# Side-chain swaps at an antibody interface with ketosteroid isomerase

The antibody Fv covers a surface of bacterial ketosteroid isomerase built around a glycine-rich loop that carries a methionine and a glutamate. Neighboring strands and a helix add both charged and nonpolar side chains.

Target sequence: MTNLEKSTTLLKQAYAAFNARDMEGALSTMHADVEWPNGMEGGTVHGHEGVREYWTRQWGMINPHVGPVSFELDSSGSVVVGVHQVVRDLSGKILLDRMVQHVYSVKEGLIQSMTIRD

Starting binder: VH: QVQLQQSGPRLVRPSQTLSLTCAISGDSITNKYANYSWIRQSPSRGLEWLGRTSYRSRWQDDYAVSVKSRITVNPDTSRNQFTLQLNSVTPEDTALYYCARRSNKKSEKSTLKEYWGQGTLVTVSS VL: QSALTQPASVSGSPGQSITISCTGTSSDVIYIGYVSWYQQHPDKAPKVLLYEVSKRPSGVSSRFSGSKSGNTASLTISGLQAEDQADYHCSSPVLPGTRVFGGGTKLTVL

Backbone model:
């Protein structure tokens, strides 16, 4: 398998776990020192415990769904994922429905970092 | 110790561009755990968040809907500062303008730090 | 357009506890679980008291505490002191990546 094919498999697994609220499944795709964006405060959260706290708080307030629709390598070797993002409140009302890009650094078969690009 | 020093004009004429600068000392503006914001305050509107810039792998910006068509926040890494540009100002843009730096350390411990500039009163008048 | 509603004023006597509310509207994408609270004395910049509902930055007195229930966050000031007389603002993220402030609450210590 190419490096892009391996990363695509990894990232599809991560998105499926997130959408299923499978915290440990999603964290298993990430390095222990992962850097993840904090969409609420800005900046980043660090490590599995940082991501766990951030998602637990988020899932207590909203019901996000992130659907990957495309995967590409950029010139720096990052994986750029086209994402259909739908965020509902806990009653099911749609709050946000848009296309965004997620840019991943994947190292040694695990997610090292992600940034969100509009 | 992080400090924010604001500079810029106190009087701007309608239809002109309001430009303010916020210089950072005590840390690099490229700190990936920080973001840099402009906030203004007036008697009629209270505190109003205008926008921010933050550095990750590249600079990323977020702007309040009310000013999105007119605002730019520009980082300047060589001078360790960031600027507010607000185009086509009207008297309703008269306010006390603040810059702010908000950061969280990379550990799971609660370590928020937030520093505000001294404020710059900008009057938009003919 | 304040998507966060605060009472315009509250008052209390020295030694009492008071609570200030901050309510997000049901139609907004307000993340009340990420609310921050600020204290602002006259002619001074706001100072952060709490973030993420109840977390205190270093150097903030434990007399300031925070909670949330449903769509409402609360700031509680216990052992009220004269120097607590100030304006108090809540702030919260808004989807997809902006922020909003509440209208502010003037606390009078009687």
């Amino acid at each position: 398998m190419t490096n892009l094919e391996k990363s695509t498999t990894l990232l599809k697994q991560a998105y499926a776990a997130f959408n299923a609220r499978d915290m440990e499944g999603a964290l298993s795709t990430m390095h222990a020192d992962v850097e993840w964006p904090n969409g609420m405060e800005g900046g980043t959260v660090h490590g599995h415990e940082g991501v766990r706290e951030y998602w637990t708080r988020q899932w207590g307030m909203i019901n996000p769904h992130v659907g990957p629709v495309s995967f590409e390598l950029d010139s720096s070797g990052s994986v750029v994922v086209g994402v259909h993002q739908v965020v509902r409140d806990l009653s099911g009302k749609i709050l946000l429905d848009r296309m965004v890009q997620h840019v991943y650094s994947v190292k040694e078969g695990l997610i090292q970092s992600m940034t969100i690009r509009d | 110790q992080v400090q924010l020093q604001q500079s810029g004009p106190r009087l701007v004429r309608p239809s002109q561009t309001l430009s303010l600068t916020c210089a950072i000392s005590g840390d690099s503006i490229t700190n990936k755990y920080a973001n840099y914001s402009w906030i203004r305050q007036s008697p009629s509107r209270g505190l109003e968040w205008l926008g921010r810039t933050s550095y990750r792998s590249r600079w990323q910006d977020d702007y309040a809907v009310s000013v999105k068509s007119r605002i730019t926040v520009n980082p300047d890494t060589s001078r360790n500062q960031f600027t507010l540009q607000l185009n086509s100002v009207t008297p309703e843009d008269t306010a006390l303008y603040y810059c702010a730096r908000r950061s969280n350390k990379k550990s799971e411990k609660s370590t928020l730090k937030e520093y505000w500039g001294q404020g710059t009163l900008v009057t938009v008048s003919s | 357009q304040s998507a966060l509603t605060q009472p315009a004023s509250v008052s209390g006597s020295p030694g009492q506890s008071i609570t200030i509310s901050c309510t997000g509207t049901s139609s907004d994408v307000i993340y009340i679980g990420y609310v921050s609270w600020y204290q602002q004395h006259p002619d001074k910049a706001p100072k952060v008291l709490l973030y993420e509902v109840s977390k205190r930055p270093s150097g903030v007195s434990s007399r300031f505490s925070g909670s949330k229930s449903g769509n409402t966050a609360s700031l509680t000031i216990s052992g009220l002191q004269a120097e607590d007389q100030a304006d108090y603002h809540c702030s919260s993220p808004v989807l997809p990546g902006t922020r909003v402030f509440g209208g502010g609450t003037k606390l009078t210590v009687l």

The structures are computed, and each effect on binding is a model's judgment of the interface rather than a measurement. H: and L: mark the binder's heavy and light chains, and unprefixed residues belong to the target. Numbering is sequential along each chain.

## The light-chain patch and CDR-H2

After step 1, L:Y31W with L:L95I, the binder is predicted to hold the target more loosely than the starting design, which remains the running best. In CDR-L1, L:Trp31 keeps the tyrosine's contacts with Met40, Met61 and Ile62 and adds Gln58. In CDR-L3, L:Ile95 loses the leucine's packing against Val87 and only grazes Met40, Leu95 and Leu96. Either the larger ring or the altered branching could be responsible.

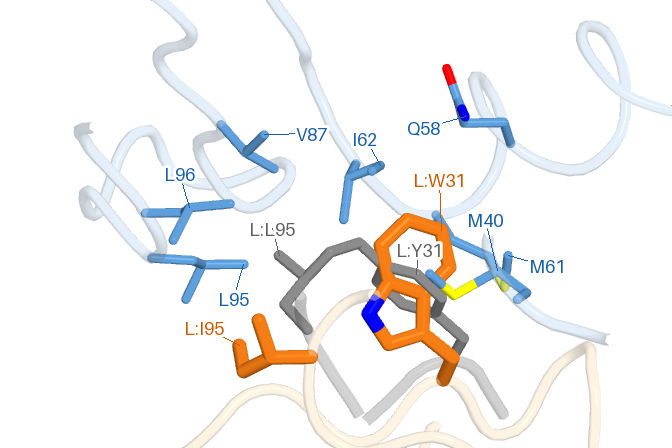
L:Y31W and L:L95I near Met40, Met61 and Val87, with old side chains gray, new ones orange and target residues blue. Each close-up shows one of several predicted models, with close polar atoms joined by dashes; the text counts only contacts that most of the models share.

Step 2 pairs H:S54Y with H:R56Q in CDR-H2, and the computed verdict is an improved binder. H:Tyr54 lies against Gly42 and Gly43, where serine had no lasting contact. Glycines leave the backbone exposed, which plausibly suits a flat ring. H:Gln56 trades the arginine's hydrogen bond to the Gly43 backbone for one to the Met114 backbone, and touches Pro37 and Thr44 as well as Thr115. Both swaps carry forward, although neighboring residues lose contacts with Ile116 and Arg117.

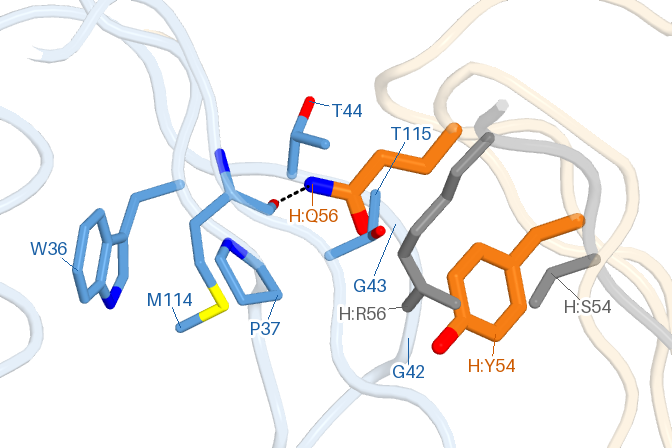
H:S54Y and H:R56Q beside Pro37, Gly42, Gly43 and Thr115.

## Around the glycine-rich loop

With H:Q56D, H:N104T and L:Y34L in place at step 3, predicted binding is weaker than for the running best. The shorter H:Asp56 retains only Thr44, H:Thr104 loses the asparagine's hydrogen bond to the Gly42 backbone, and L:Leu34 gives up Arg57. Light-chain salt bridges to Glu41 and Glu53 also disappear, and the combination is dropped.

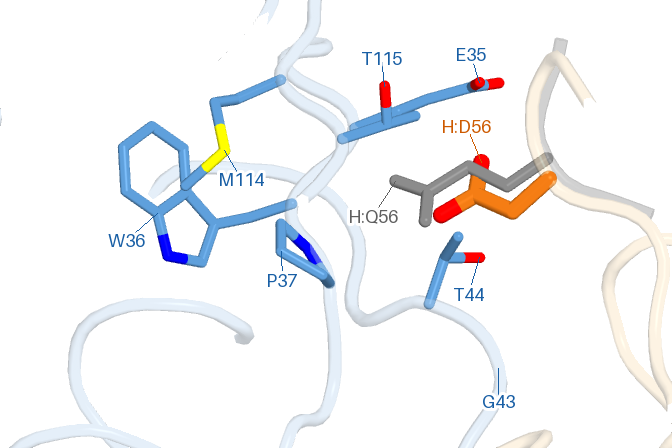
H:Q56D beside Pro37, Thr44, Met114 and Thr115.

Alone in step 4, H:N104T is predicted to be favorable for binding and joins the running best. This CDR-H3 threonine rests against Glu41, while H:Asn35 takes over hydrogen bonding to the Gly42 backbone and H:Lys106 reaches Glu53. The compact, branched side chain may add packing without leaving the loop short of a polar partner.

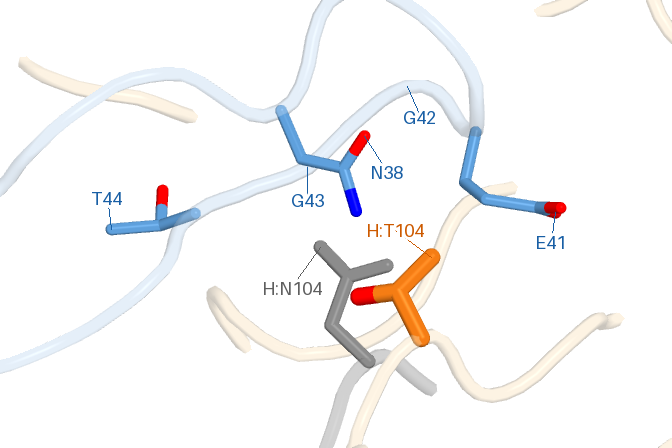
H:N104T beside Glu41, Gly42, Gly43 and Thr44.

For H:Y54F with L:G33Y in step 5, the computed change in binding is a large decrease, and neither is kept. Beforehand, H:Tyr54 covers Gly42 and Gly43, and L:Gly33 just brushes Met61. The variant cannot be placed reliably on the target, so contacts cannot tell whether the lost hydroxyl or the added bulk is to blame.

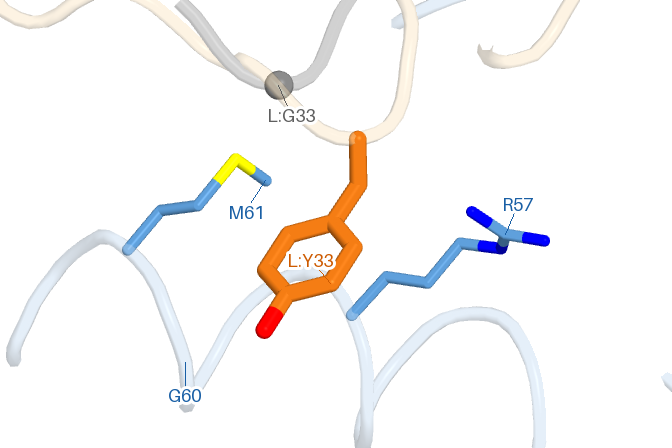
L:G33Y near Arg57, Gly60 and Met61.

## CDR-L1 against the helix

After L:Y34K in step 6, the binder is expected to hold the target far more loosely than the running best, so the tyrosine stays. Its ring contacts Met40, Glu41, Arg57 and Met61, whereas lysine packs only against Met61 and brings a positive charge close to Arg57. Repulsion and lost nonpolar contact probably both contribute.

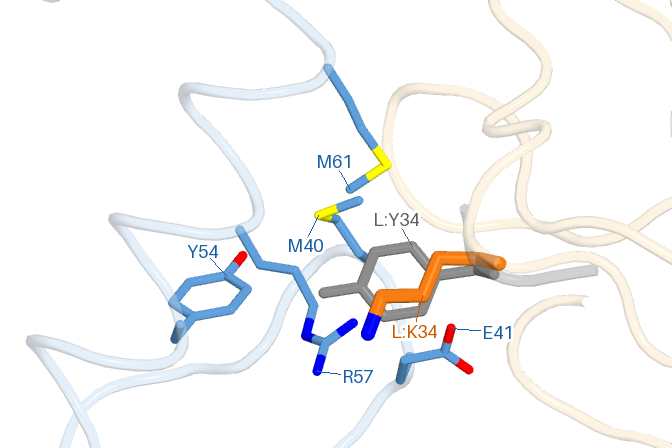
L:Y34K among Met40, Glu41, Arg57 and Met61.

Step 7 tests L:Y34L alone, and the modelled verdict is an equivalent binder, leaving the running best unchanged. Leucine reaches the same four residues as tyrosine, suggesting that this site needs nonpolar bulk but not an aromatic ring. Together with step 4, this points to H:Q56D as the likely liability in step 3.

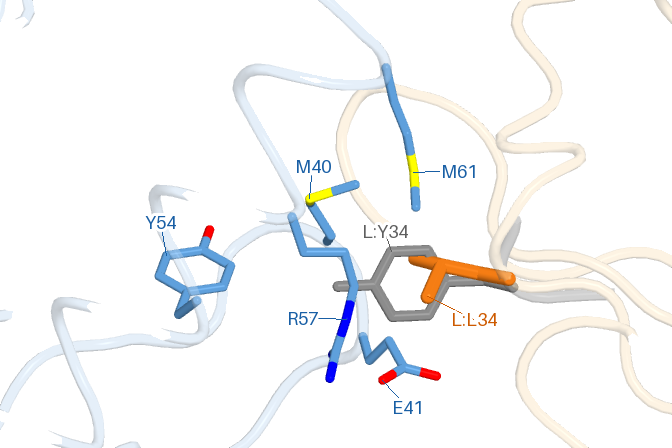
L:Y34L among Met40, Glu41, Arg57 and Met61.

With H:Y33R and L:Y34F in place at step 8, predicted binding is far weaker than for the running best, and both are discarded. No dependable bound structure emerges to explain this. Since L:Tyr34 can give way to leucine, suspicion falls on the CDR-H1 swap, which replaces a ring lying against His46 with a flexible, charged chain.

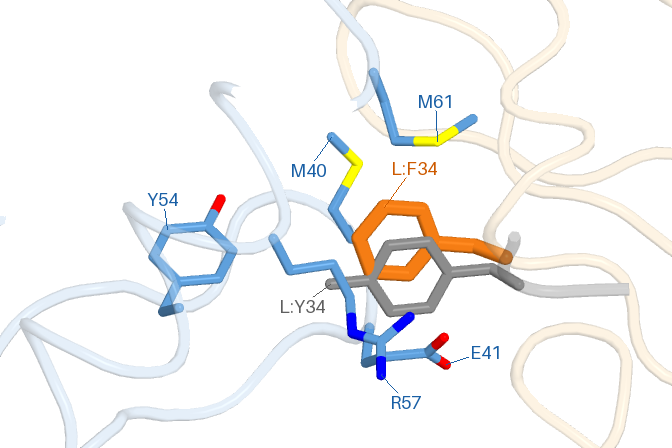
L:Y34F near Met40, Tyr54, Arg57 and Met61.

## The strands facing CDR-H2 and CDR-L3

In step 9, H:Q56S is predicted to be neutral for binding and is not adopted. Serine gives up packing with Pro37 and Thr115 and the bond to the Met114 backbone, but forms a hydrogen bond with Thr44. That new bond may offset the losses.

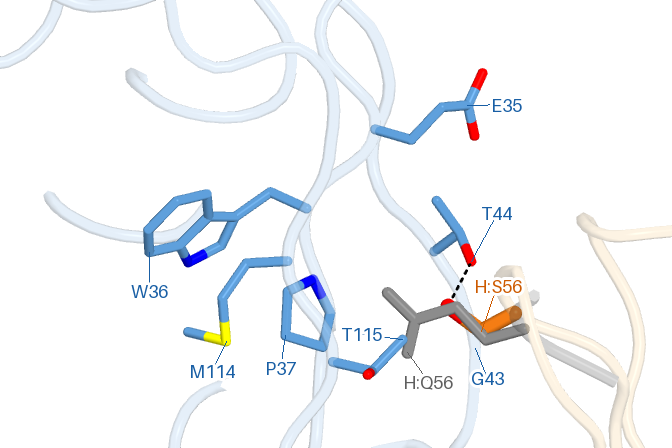
H:Q56S beside Pro37, Thr44, Met114 and Thr115.

For H:Y54H, L:P96V and L:G97H in step 10, the computed change in binding is a decrease, so the running best stands. H:His54 hydrogen-bonds to the Gly43 backbone but no longer covers Gly42. L:Val96 adds Leu96 to the proline's Arg98 contact, and L:His97 settles against Gly39. The added contacts do not explain the decline, though replacing adjacent proline and glycine residues could disturb the shape of CDR-L3.

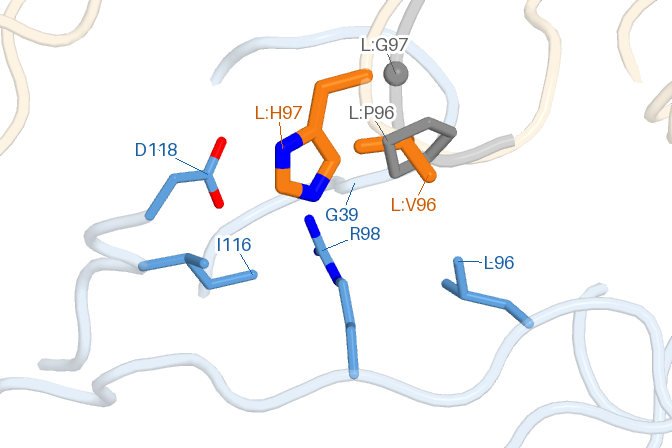
L:P96V and L:G97H near Gly39, Leu96 and Arg98.

After H:R58L in step 11, the binder is predicted to hold on about as tightly as the running best, which is retained. The CDR-H2 arginine only skims Arg117, and leucine finds no consistent partner, so this position appears peripheral.

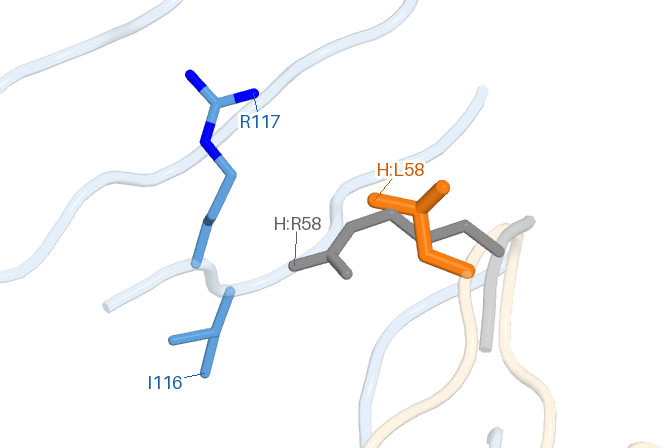
H:R58L near Ile116 and Arg117.

## The methionine patch and its surroundings

Step 12 combines H:K105F, L:Y31L and L:Y34L, and the predicted verdict is an improved binder. All three carry forward. L:Leu31 keeps Met40 but releases Met61 and Ile62, while L:Leu34 keeps both methionines and releases Glu41 and Arg57. H:Phe105 lightly touches Thr44 and Val45, where lysine had no stable contact.

Elsewhere, H:Tyr33 gains a hydrogen bond to Glu35, H:Thr104 meets Gly43, and L:Leu95 shifts from Val87 to Ile62. The smaller leucines may let the binder settle differently, but no single swap can take the credit.

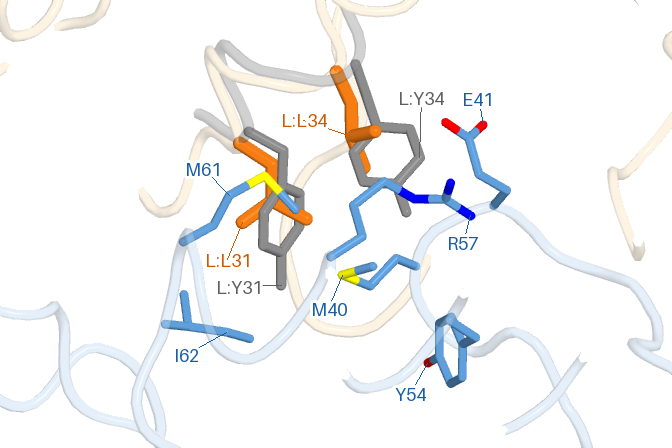
L:Y31L and L:Y34L around Met40, Met61 and Ile62.

With H:E108R and L:P96D in place at step 13, modelled binding is about the same as for the running best, and neither is kept. H:Arg108 loses the glutamate's faint contact with Glu53. L:Asp96 loses the proline's packing against Arg98 and forms no salt bridge with it. A new salt bridge from H:Lys106 to Glu41 may compensate.

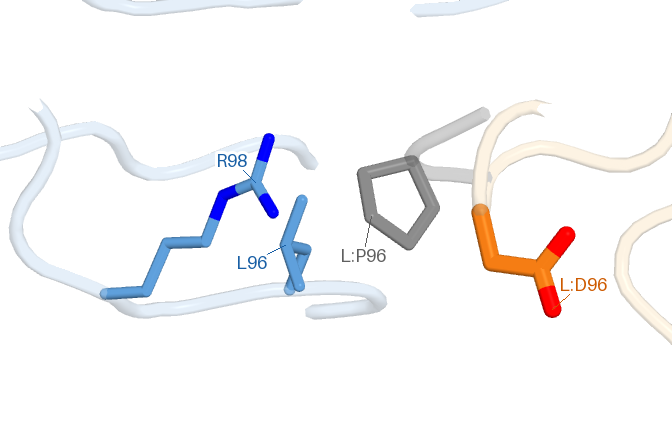
L:P96D near Leu96 and Arg98.

In step 14, the combination of H:Y33H, H:Y54S and L:L34Y is predicted to be strongly unfavorable for binding and is dropped. H:His33 keeps His46 but loses Thr44 and the hydrogen bond to Glu35, while H:Ser54 scarcely reaches Gly43. L:Tyr34 regains Arg57. Tyrosine and leucine were interchangeable there in step 7, so the two lost heavy-chain tyrosines are the likelier cause.

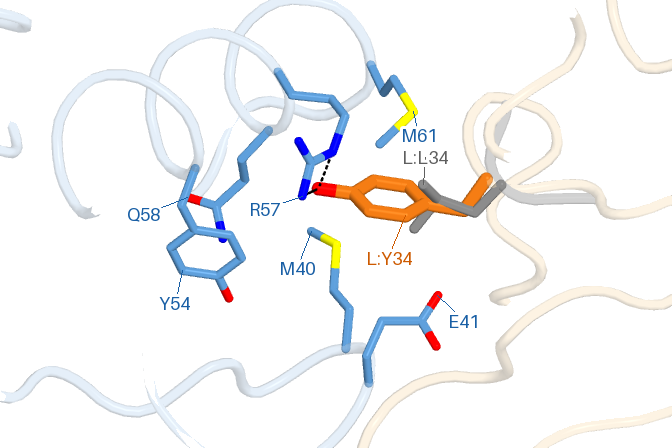
L:L34Y near Met40, Arg57 and Met61.

## The interface as a whole

The best design comes from step 12 and is predicted to bind far better than the start, with a confidently modelled interface. It carries H:S54Y, H:R56Q, H:N104T, H:K105F, L:Y31L and L:Y34L.

Its sequence: VH: QVQLQQSGPRLVRPSQTLSLTCAISGDSITNKYANYSWIRQSPSRGLEWLGRTYYQSRWQDDYAVSVKSRITVNPDTSRNQFTLQLNSVTPEDTALYYCARRSTFKSEKSTLKEYWGQGTLVTVSS VL: QSALTQPASVSGSPGQSITISCTGTSSDVILIGLVSWYQQHPDKAPKVLLYEVSKRPSGVSSRFSGSKSGNTASLTISGLQAEDQADYHCSSPVLPGTRVFGGGTKLTVL

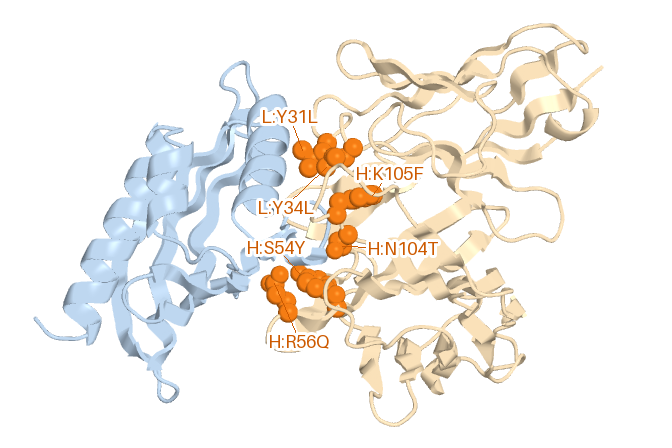
The whole complex, with the target pale blue, the binder pale orange and side chains that differ from the start as orange spheres.

The predictions favor a binder that closely surrounds the loop from Met40 to Gly43. H:Arg102 and L:Arg99 pair with Glu41, H:Asn35 and H:Arg52 hydrogen-bond to the loop backbone, and H:Tyr54 covers the glycines. Beside them sits the compact H:Thr104, from the only swap predicted to help on its own. Along the strands, the predictions favor H:Tyr33 by Glu35 and His46, and an uncharged polar side chain, glutamine or serine, at H:56.

On the light chain, they favor nonpolar side chains such as leucine at L:31, L:34 and L:95, against Met40, Met61 and Ile62. The clearest thing to avoid is a positive charge at L:34, next to Arg57. Combined swaps argue more tentatively against aspartate at H:56, replacing H:Tyr33 or H:Tyr54, and adding bulk at L:Gly33 or L:Gly97.